# Reshaping a nanobody against a bacterial Aha1-like domain

The target is a bacterial Activator of Hsp90 ATPase homologue 1/2-like C-terminal domain-containing protein.

Target sequence: MDFTLTTQIKATPKQIYKSWLSTQRHTKMTGSPAYVSDKVGDIFKAWRGYITGSNIKLEPYNRIVQSWRSSNFEDSESDSQIEVLLSENGEETTLTLNHTNLPESGEHYKEGWEKHYFEPMRQYFEGLNED

Starting nanobody, numbered sequentially: QVQLQESGGGLVQAGGSLRLSCAASGSSRPMDIVDWDRQAPGKQRELVATILSSGSTHYADSVKGRFTISRDNAKNTVYLQMNSLKPEDTAVYYCNAVMRLSPRLTKSYWGQGTQVTVSS

Computed backbone of the complex, before any changes:
Amino acid sequence: MDFTLTTQIKATPKQIYKSWLSTQRHTKMTGSPAYVSDKVGDIFKAWRGYITGSNIKLEPYNRIVQSWRSSNFEDSESDSQIEVLLSENGEETTLTLNHTNLPESGEHYKEGWEKHYFEPMRQYFEGLNED
Amino acid sequence: QVQLQESGGGLVQAGGSLRLSCAASGSSRPMDIVDWDRQAPGKQRELVATILSSGSTHYADSVKGRFTISRDNAKNTVYLQMNSLKPEDTAVYYCNAVMRLSPRLTKSYWGQGTQVTVSS
């Protein structure tokens, strides 16, 4: 199954992009350990290994394409894919998340993205802008 | 099937040393991002040390200078050398590794854990 989610974050595309692909910033903004890279082909892990994947395509400050797998995937199921698109919208950035090639049982990942990524990210970046 | 097995735990007096091993079986693919976590009774699991495929390492502040993580790629094994052990190091130690089994299959695995008990 596939889905698209959209959120507004009070940060620049550069801030979001760099934070998504920074081990320290990704860990801080989600509140859970991650190891990520800003190099195409590199493996990443997030949420103590609940999420794994690799960097497929990186367009600085504009687009991130990663393979994506949770521990809930069956061994017969290939990795899904995420595409993060960043577009300036005034003083905010519109983040569009395209999640494709999910198992049919993947509806619950929509709520997971909001709870574990979008809401924490909005809070994280609003905190940075207040200093 | 890929399995991670921890070994080398046991009972040791404070100030002593242990070396833990985390070995992968069921695949010849290298372990990439490898963590050692620990969980003491009634506490949350905490990250202890990490080694990346590049050889780069990271440590929790509570173990820095006492613990050393290392890897042996030929044996597909990661080690945690624990020196100057303290009673607060008592926990079950778990390894977690990410392995790219194929271009479209990148999974993480957890071992079942090994008990470390440090007596005063």
């Amino acid at each position: 199954m596939d889905f698209t989610l959209t959120t507004q974050i009070k940060a620049t595309p550069k801030q979001i992009y760099k934070s998504w692909l920074s081990t320290q910033r990704h860990t801080k903004m989600t509140g859970s350990p991650a190891y990520v890279s800003d190099k195409v082909g590199d493996i990443f892990k997030a949420w103590r290994g609940y999420i794994t994947g690799s960097n497929i395509k990186l367009e600085p400050y504009n687009r991130i394409v990663q393979s994506w797998r949770s521990s809930n995937f069956e061994d017969s199921e290939s990795d899904s894919q995420i595409e993060v698109l960043l577009s300036e919208n005034g003083e905010e950035t519109t983040l569009t998340l395209n999640h494709t090639n999910l198992p049919e049982s993947g509806e619950h990942y929509k709520e997971g993205w909001e709870k574990h990524y979008f809401e924490p990210m909005r809070q994280y970046f609003e905190g940075l802008n207040e200093d | 099937q890929v399995q991670l097995q921890e070994s080398g735990g046991g009972l040791v007096q404070a100030g002593g040393s242990l070396r833990l091993s985390c070995a992968a079986s069921g695949s010849s693919r290298p372990m990439d991002i490898v963590d050692w976590d620990r969980q003491a009774p009634g506490k949350q699991r905490e990250l202890v040390a990490t080694i990346l495929s590049s050889g780069s390492t990271h440590y929790a502040d509570s173990v820095k200078g006492r613990f050393t993580i290392s890897r042996d790629n030929a044996k597909n094994t990661v080690y945690l050398q624990m020196n100057s052990l303290k009673p607060e190091d008592t926990a079950v130690y778990y390894c977690n590794a990410v392995m790219r089994l194929s271009p479209r299959l990148t999974k993480s695995y957890w071992g079942q854990g090994t008990q470390v008990t440090v007596s005063s």

All structures and effects on binding described here are computed estimates, untested by experiment.

## Variant 1

Changing the nanobody's isoleucine 33 to valine, threonine 50 to phenylalanine, arginine 100 to valine and lysine 107 to alanine is predicted to be very harmful. In the starting template, CDR1's Ile33 rests against target Tyr35, Ile43, Phe44 and Lys45, and CDR2's Thr50 hydrogen-bonds to that tyrosine. In CDR3, Arg100 hydrogen-bonds to target Gly41 and Ser54, and Lys107 pairs with target Asp75. The replacements cannot make those polar side-chain bonds, and no reliable pose emerges.

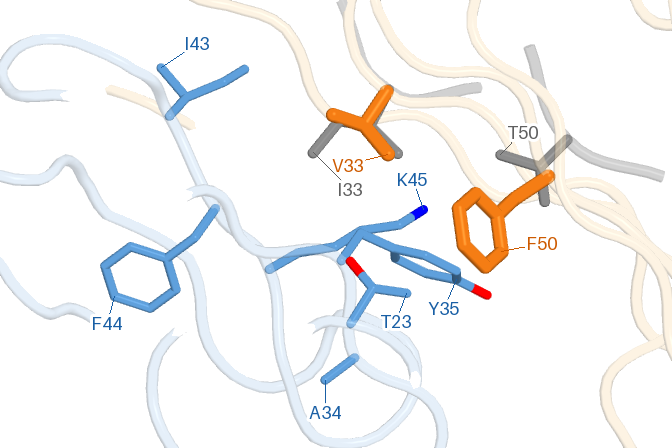
Isoleucine 33 to valine and threonine 50 to phenylalanine near target Tyr35 and Ile43, with old side chains gray, new ones orange and target residues blue. Only one of the repeated predictions is pictured each time, with dashes for its possible hydrogen bonds; a bond that most other predictions lack is treated as absent in the text.

## Variant 2

Aspartate 35 to glutamine with arginine 100 to tyrosine gives a much poorer predicted binder. Neutral glutamine cannot replace the salt bridge from CDR1's Asp35 to target Lys45, and tyrosine lacks arginine's flexible reach. Either loss could explain the uncertain docking.

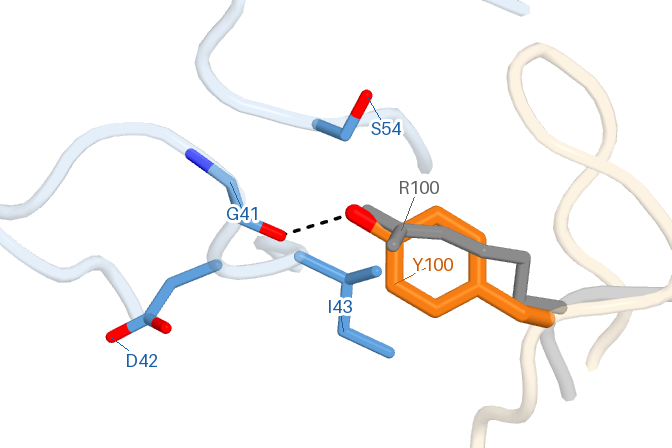
Arginine 100 to tyrosine near target Gly41, Ile43 and Ser54.

## Variant 3

Together, leucine 52 to isoleucine, asparagine 96 to tryptophan and arginine 104 to glutamine are predicted to be severely damaging. CDR2's Leu52 normally lies against target Tyr35, while in CDR3, Asn96 hydrogen-bonds to target Lys45 and Arg104 to the backbone of target Asp79. The bulky tryptophan may crowd the lysine, but no dependable complex shows this.

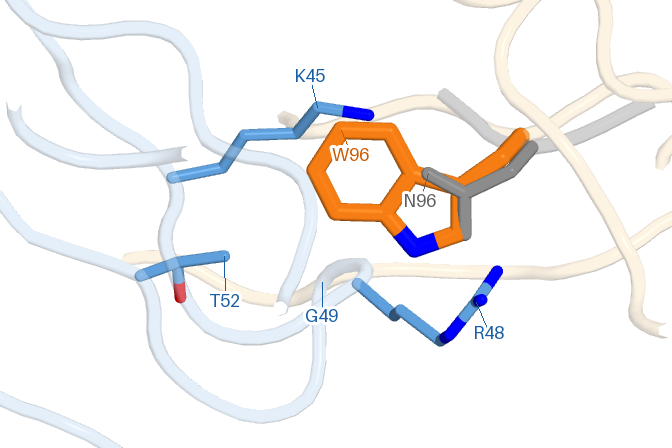
Asparagine 96 to tryptophan near target Lys45 and Arg48.

## Variant 4

Leucine 52 to tyrosine and arginine 100 to histidine are predicted to be very harmful. The nanobody docks differently: Tyr52 hydrogen-bonds to target Glu83 rather than contacting Tyr35, and His100 only grazes target Gln81. A new hydrogen bond apparently cannot repay the loss of the original arrangement.

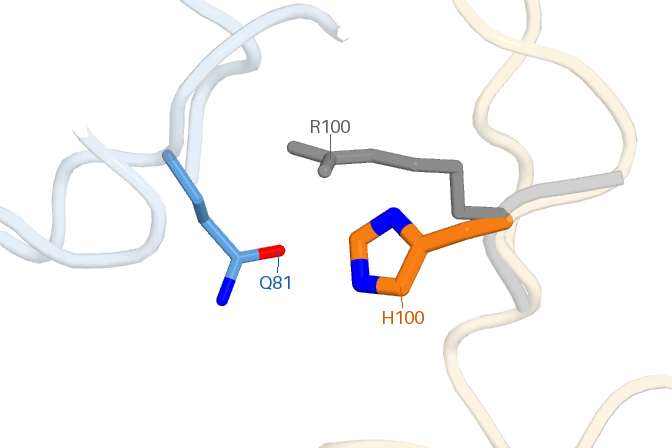
Arginine 100 to histidine near target Gln81, with the template overlaid on the variant's pose.

## Variant 5

Aspartate 32 to glutamate, arginine 104 to threonine and leucine 105 to isoleucine yield a better predicted binder, which becomes the template. In CDR1, Glu32 still leans on target Ile43, and Thr104 retains the backbone bond to target Asp79. Leu105 contacted target Arg69 and bonded to Asp79, whereas Ile105 only brushes that region. Nanobody Thr50 also loses its packing against target Tyr35, so the contacts do not explain the gain.

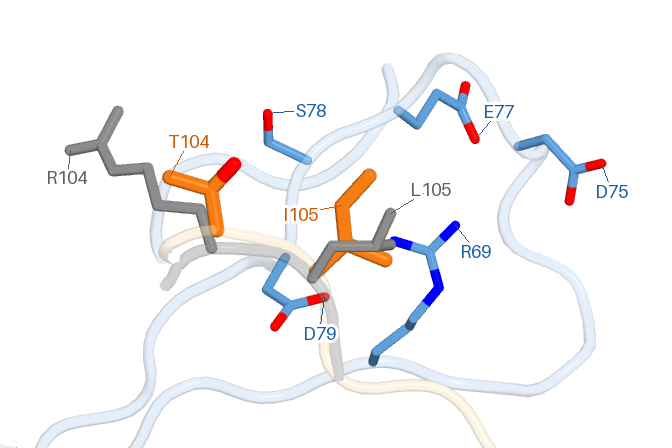
Leucine 105 to isoleucine and arginine 104 to threonine near target Arg69 and Asp79.

## Variant 6

Three CDR3 substitutions, asparagine 96 to glutamine, lysine 107 to glutamate and serine 108 to leucine, are predicted to be highly damaging. Gln96 keeps the bond to target Lys45 and adds one to the backbone of Arg48. However, Glu107 places a negative charge beside target Asp75, and Leu108 gives up serine's hydrogen bond to the backbone of target Gly49. Turning a salt bridge into repulsion is a likely contributor.

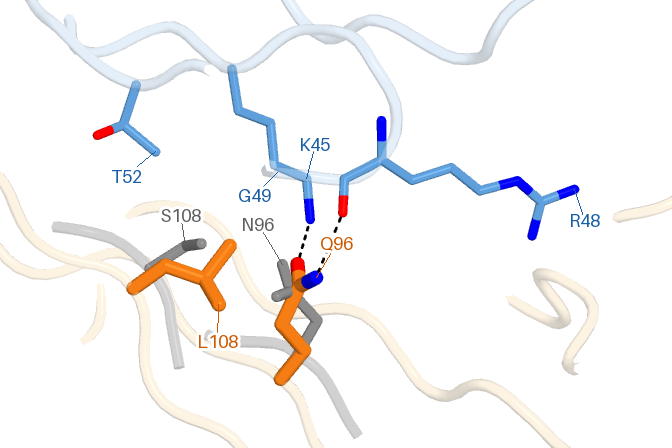
Asparagine 96 to glutamine and serine 108 to leucine near target Lys45, Arg48 and Gly49.

## Variant 7

With histidine 58 to phenylalanine, arginine 100 to leucine and isoleucine 105 to tryptophan, the nanobody is a far poorer predicted binder. CDR2's His58 had no stable contact to lose. Leucine cannot donate arginine's hydrogen bond to target Gly41, and tryptophan may be too large beside the target's Asp75–Asp79 loop, although the pose is too uncertain to tell.

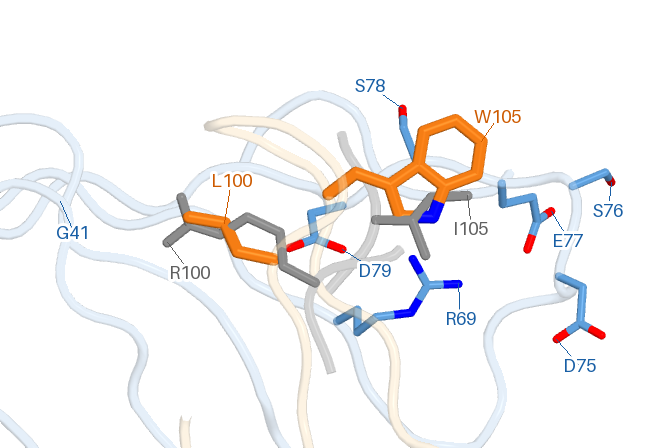
Isoleucine 105 to tryptophan and arginine 100 to leucine near target Gly41, Arg69 and Asp79.

## Variant 8

Isoleucine 33 to threonine, aspartate 35 to tryptophan, leucine 52 to valine and valine 98 to aspartate are predicted to be strongly harmful. No credible pose remains. The set shrinks both hydrophobic side chains touching target Tyr35 and removes the salt bridge to Lys45. It also puts charge where CDR3's Val98 nestled against target Ile43, Lys45 and Thr52.

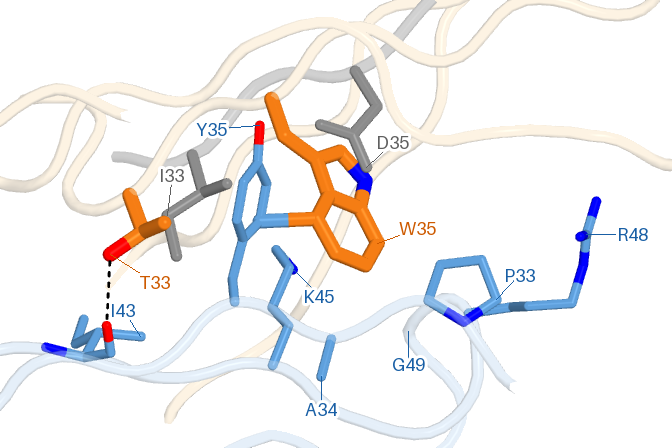
Isoleucine 33 to threonine and aspartate 35 to tryptophan near target Tyr35, Ile43 and Lys45.

## Variant 9

A much poorer predicted binder results from asparagine 96 to proline, valine 98 to glutamate, threonine 106 to proline and lysine 107 to arginine. The template's Thr106 makes backbone hydrogen bonds to target Thr52 and Asp79. Proline lacks a backbone hydrogen to donate, and introducing it twice could distort CDR3. With docking unresolved, the milder arginine substitution cannot be judged.

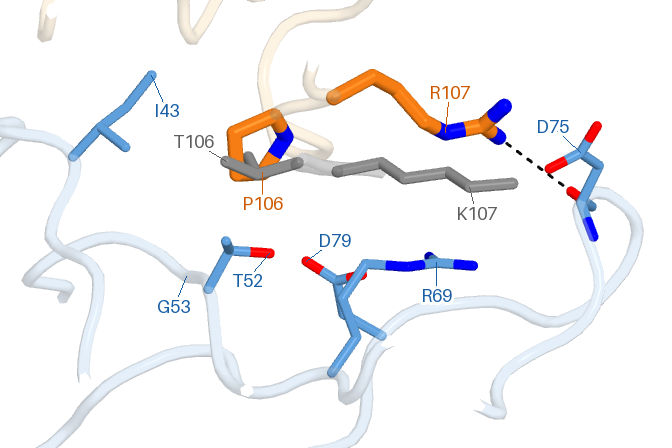
Threonine 106 to proline and lysine 107 to arginine near target Thr52, Asp75 and Asp79.

## Variant 10

Isoleucine 33 to methionine plus threonine 106 to serine is predicted to be very damaging. Both original side chains are branched next to the backbone and press against target Ile43. Their unbranched replacements may fit that surface less snugly, an inference only, since the model finds no trustworthy pose.

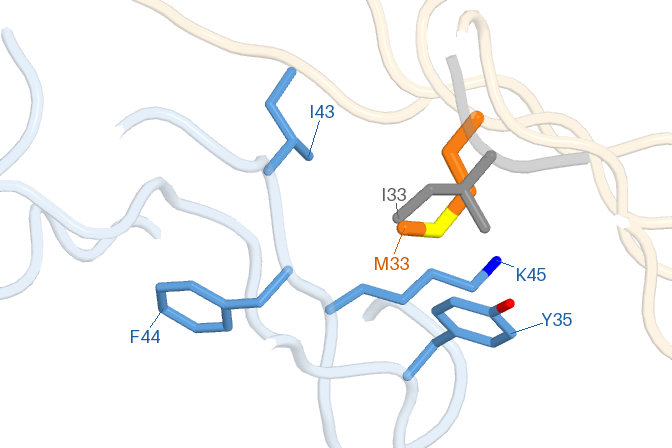
Isoleucine 33 to methionine near target Tyr35, Ile43, Phe44 and Lys45.

## Variant 11

Leucine 52 to proline, asparagine 96 to alanine and serine 108 to glycine are predicted to be tolerated, with no gain, so the template stays. Pro52 still meets target Tyr35, but the hydrogen bonds from positions 96 and 108 to target Lys45 and Gly49 disappear. In the framework, Asp37 loses its salt bridge to target Arg48, while Trp110 gains contact with Gly49. These polar links therefore seem dispensable in this combination.

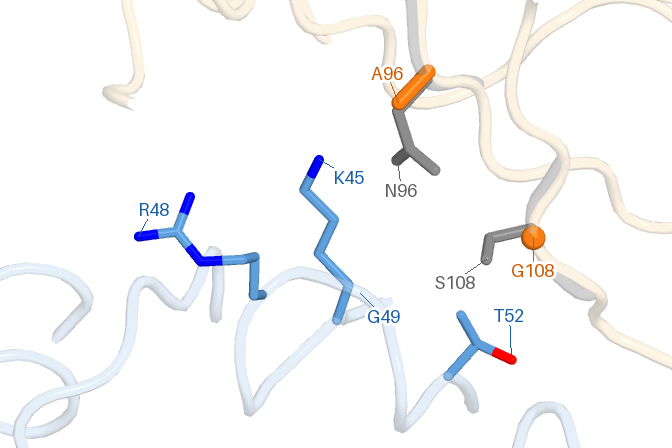
Serine 108 to glycine and asparagine 96 to alanine near target Lys45, Gly49 and Thr52.

## Variant 12

Histidine 58 to asparagine, valine 98 to alanine, isoleucine 105 to lysine and serine 108 to phenylalanine make a far poorer predicted binder. Lys105 could repel target Arg69, Phe108 could crowd target Gly49, and Ala98 offers less surface to target Ile43. Without a reliable complex, these possibilities cannot be separated.

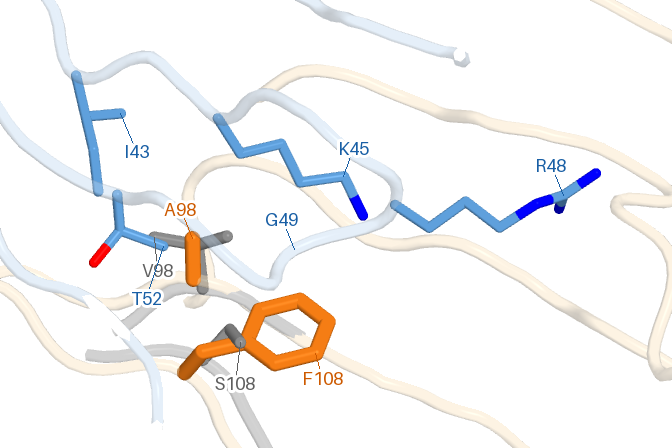
Serine 108 to phenylalanine and valine 98 to alanine near target Ile43, Gly49 and Thr52.

## Variant 13

Threonine 104 to arginine with lysine 107 to tyrosine is predicted to be severely harmful. The model cannot place the nanobody with confidence. Arg104 merely restores a starting residue, so suspicion falls on Tyr107, which cannot form lysine's salt bridge to target Asp75.

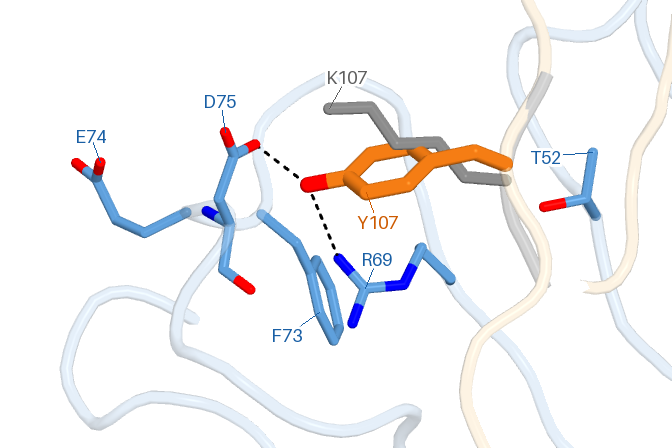
Lysine 107 to tyrosine near target Arg69 and Asp75.

## Variant 14

Histidine 58 to aspartate and threonine 104 to arginine are predicted to be harmless but no improvement, leaving the template unchanged. Position 58 remains out of steady contact, and Arg104 keeps the bond to target Asp79. That bond joins backbones, which probably explains why either side chain serves. This further implicates Tyr107 in variant 13.

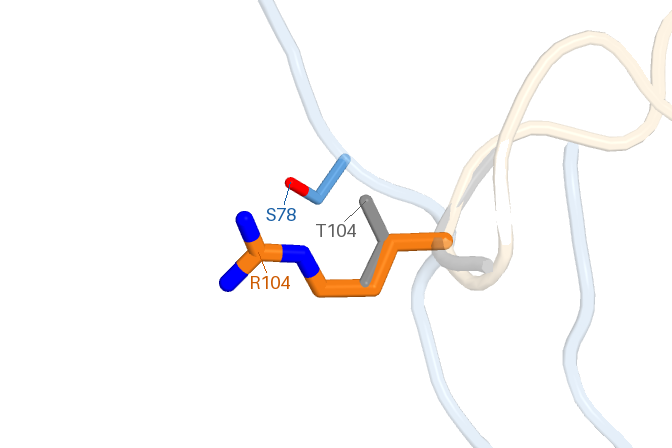
Threonine 104 to arginine near target Ser78.

## Variant 15

Serine 53 to proline and valine 98 to alanine are predicted to be advantageous, and both enter the template. CDR2's Pro53 skims target Ile43, where serine had no steady contact, and Ala98 touches valine's partners only lightly. Nanobody Ile33 gains a backbone bond to target Lys45 and Thr50 bonds to and packs against target Tyr35, though framework Arg45 loses its bond to target Arg48. The pair may let the surfaces settle differently, and Ala98 alone seems unlikely to explain variant 12.

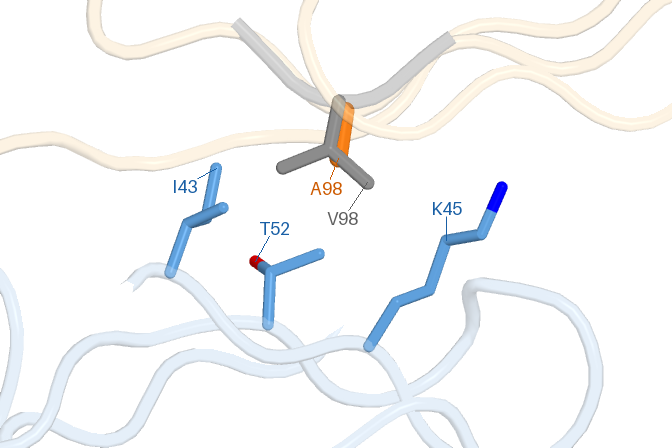
Valine 98 to alanine near target Ile43, Lys45 and Thr52.

## Variant 16

Arginine 29 to alanine, methionine 31 to leucine, serine 56 to threonine and histidine 58 to tyrosine are predicted to be helpful, and all are kept. Positions 29 and 31 in CDR1 and 56 in CDR2 make no lasting target contacts. Tyr58 packs against target Tyr35, which histidine only brushed. Framework Leu47 now meets target Pro33, and Asn96 adds a backbone bond to target Lys45, while Ile105 loses packing on target Arg69. The aromatic contact plausibly helps, but is not tested alone.

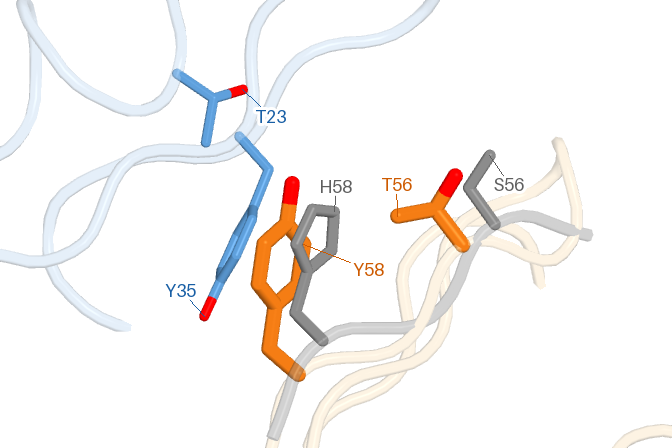
Histidine 58 to tyrosine and serine 56 to threonine near target Thr23 and Tyr35.

## What the target wants

Variant 16, which carries the substitutions of variants 5 and 15, is the best design and a far better predicted binder than the start.

Final sequence: QVQLQESGGGLVQAGGSLRLSCAASGSSAPLEIVDWDRQAPGKQRELVATILPSGTTYYADSVKGRFTISRDNAKNTVYLQMNSLKPEDTAVYYCNAAMRLSPTITKSYWGQGTQVTVSS

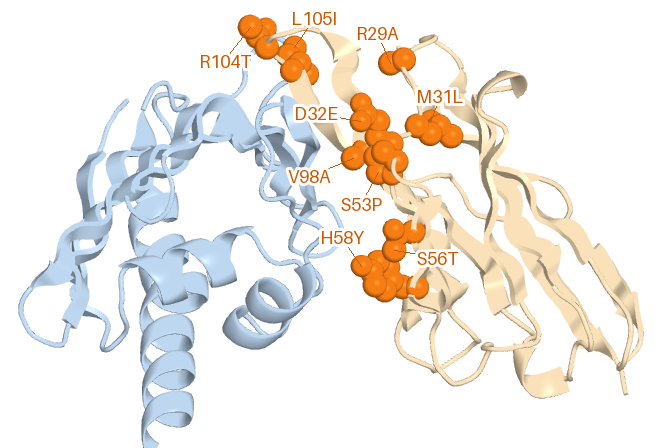
The final complex, with the target pale blue, the nanobody pale orange and side chains differing from the start as orange spheres.

The predictions favor covering the target's Tyr35 and Ile43 with closely fitting side chains: branched Ile33 and Thr106, supported by Thr50, Leu52 and Tyr58. Around these they favor complementary polar groups, with nanobody Asp35 facing target Lys45, Lys107 facing Asp75 and Arg100 reaching the Gly41 backbone. Positions 104 and 106 supply backbone bonds to target Asp79, and alanine suffices at 98 alongside Pro53.

The models argue against replacing Ile33, Asp35, Arg100, Thr106 or Lys107, putting acids at 98, or enlarging 96 and 108. Every variant doing so fares much worse, but each carries several substitutions, so the individual preferences remain inferences.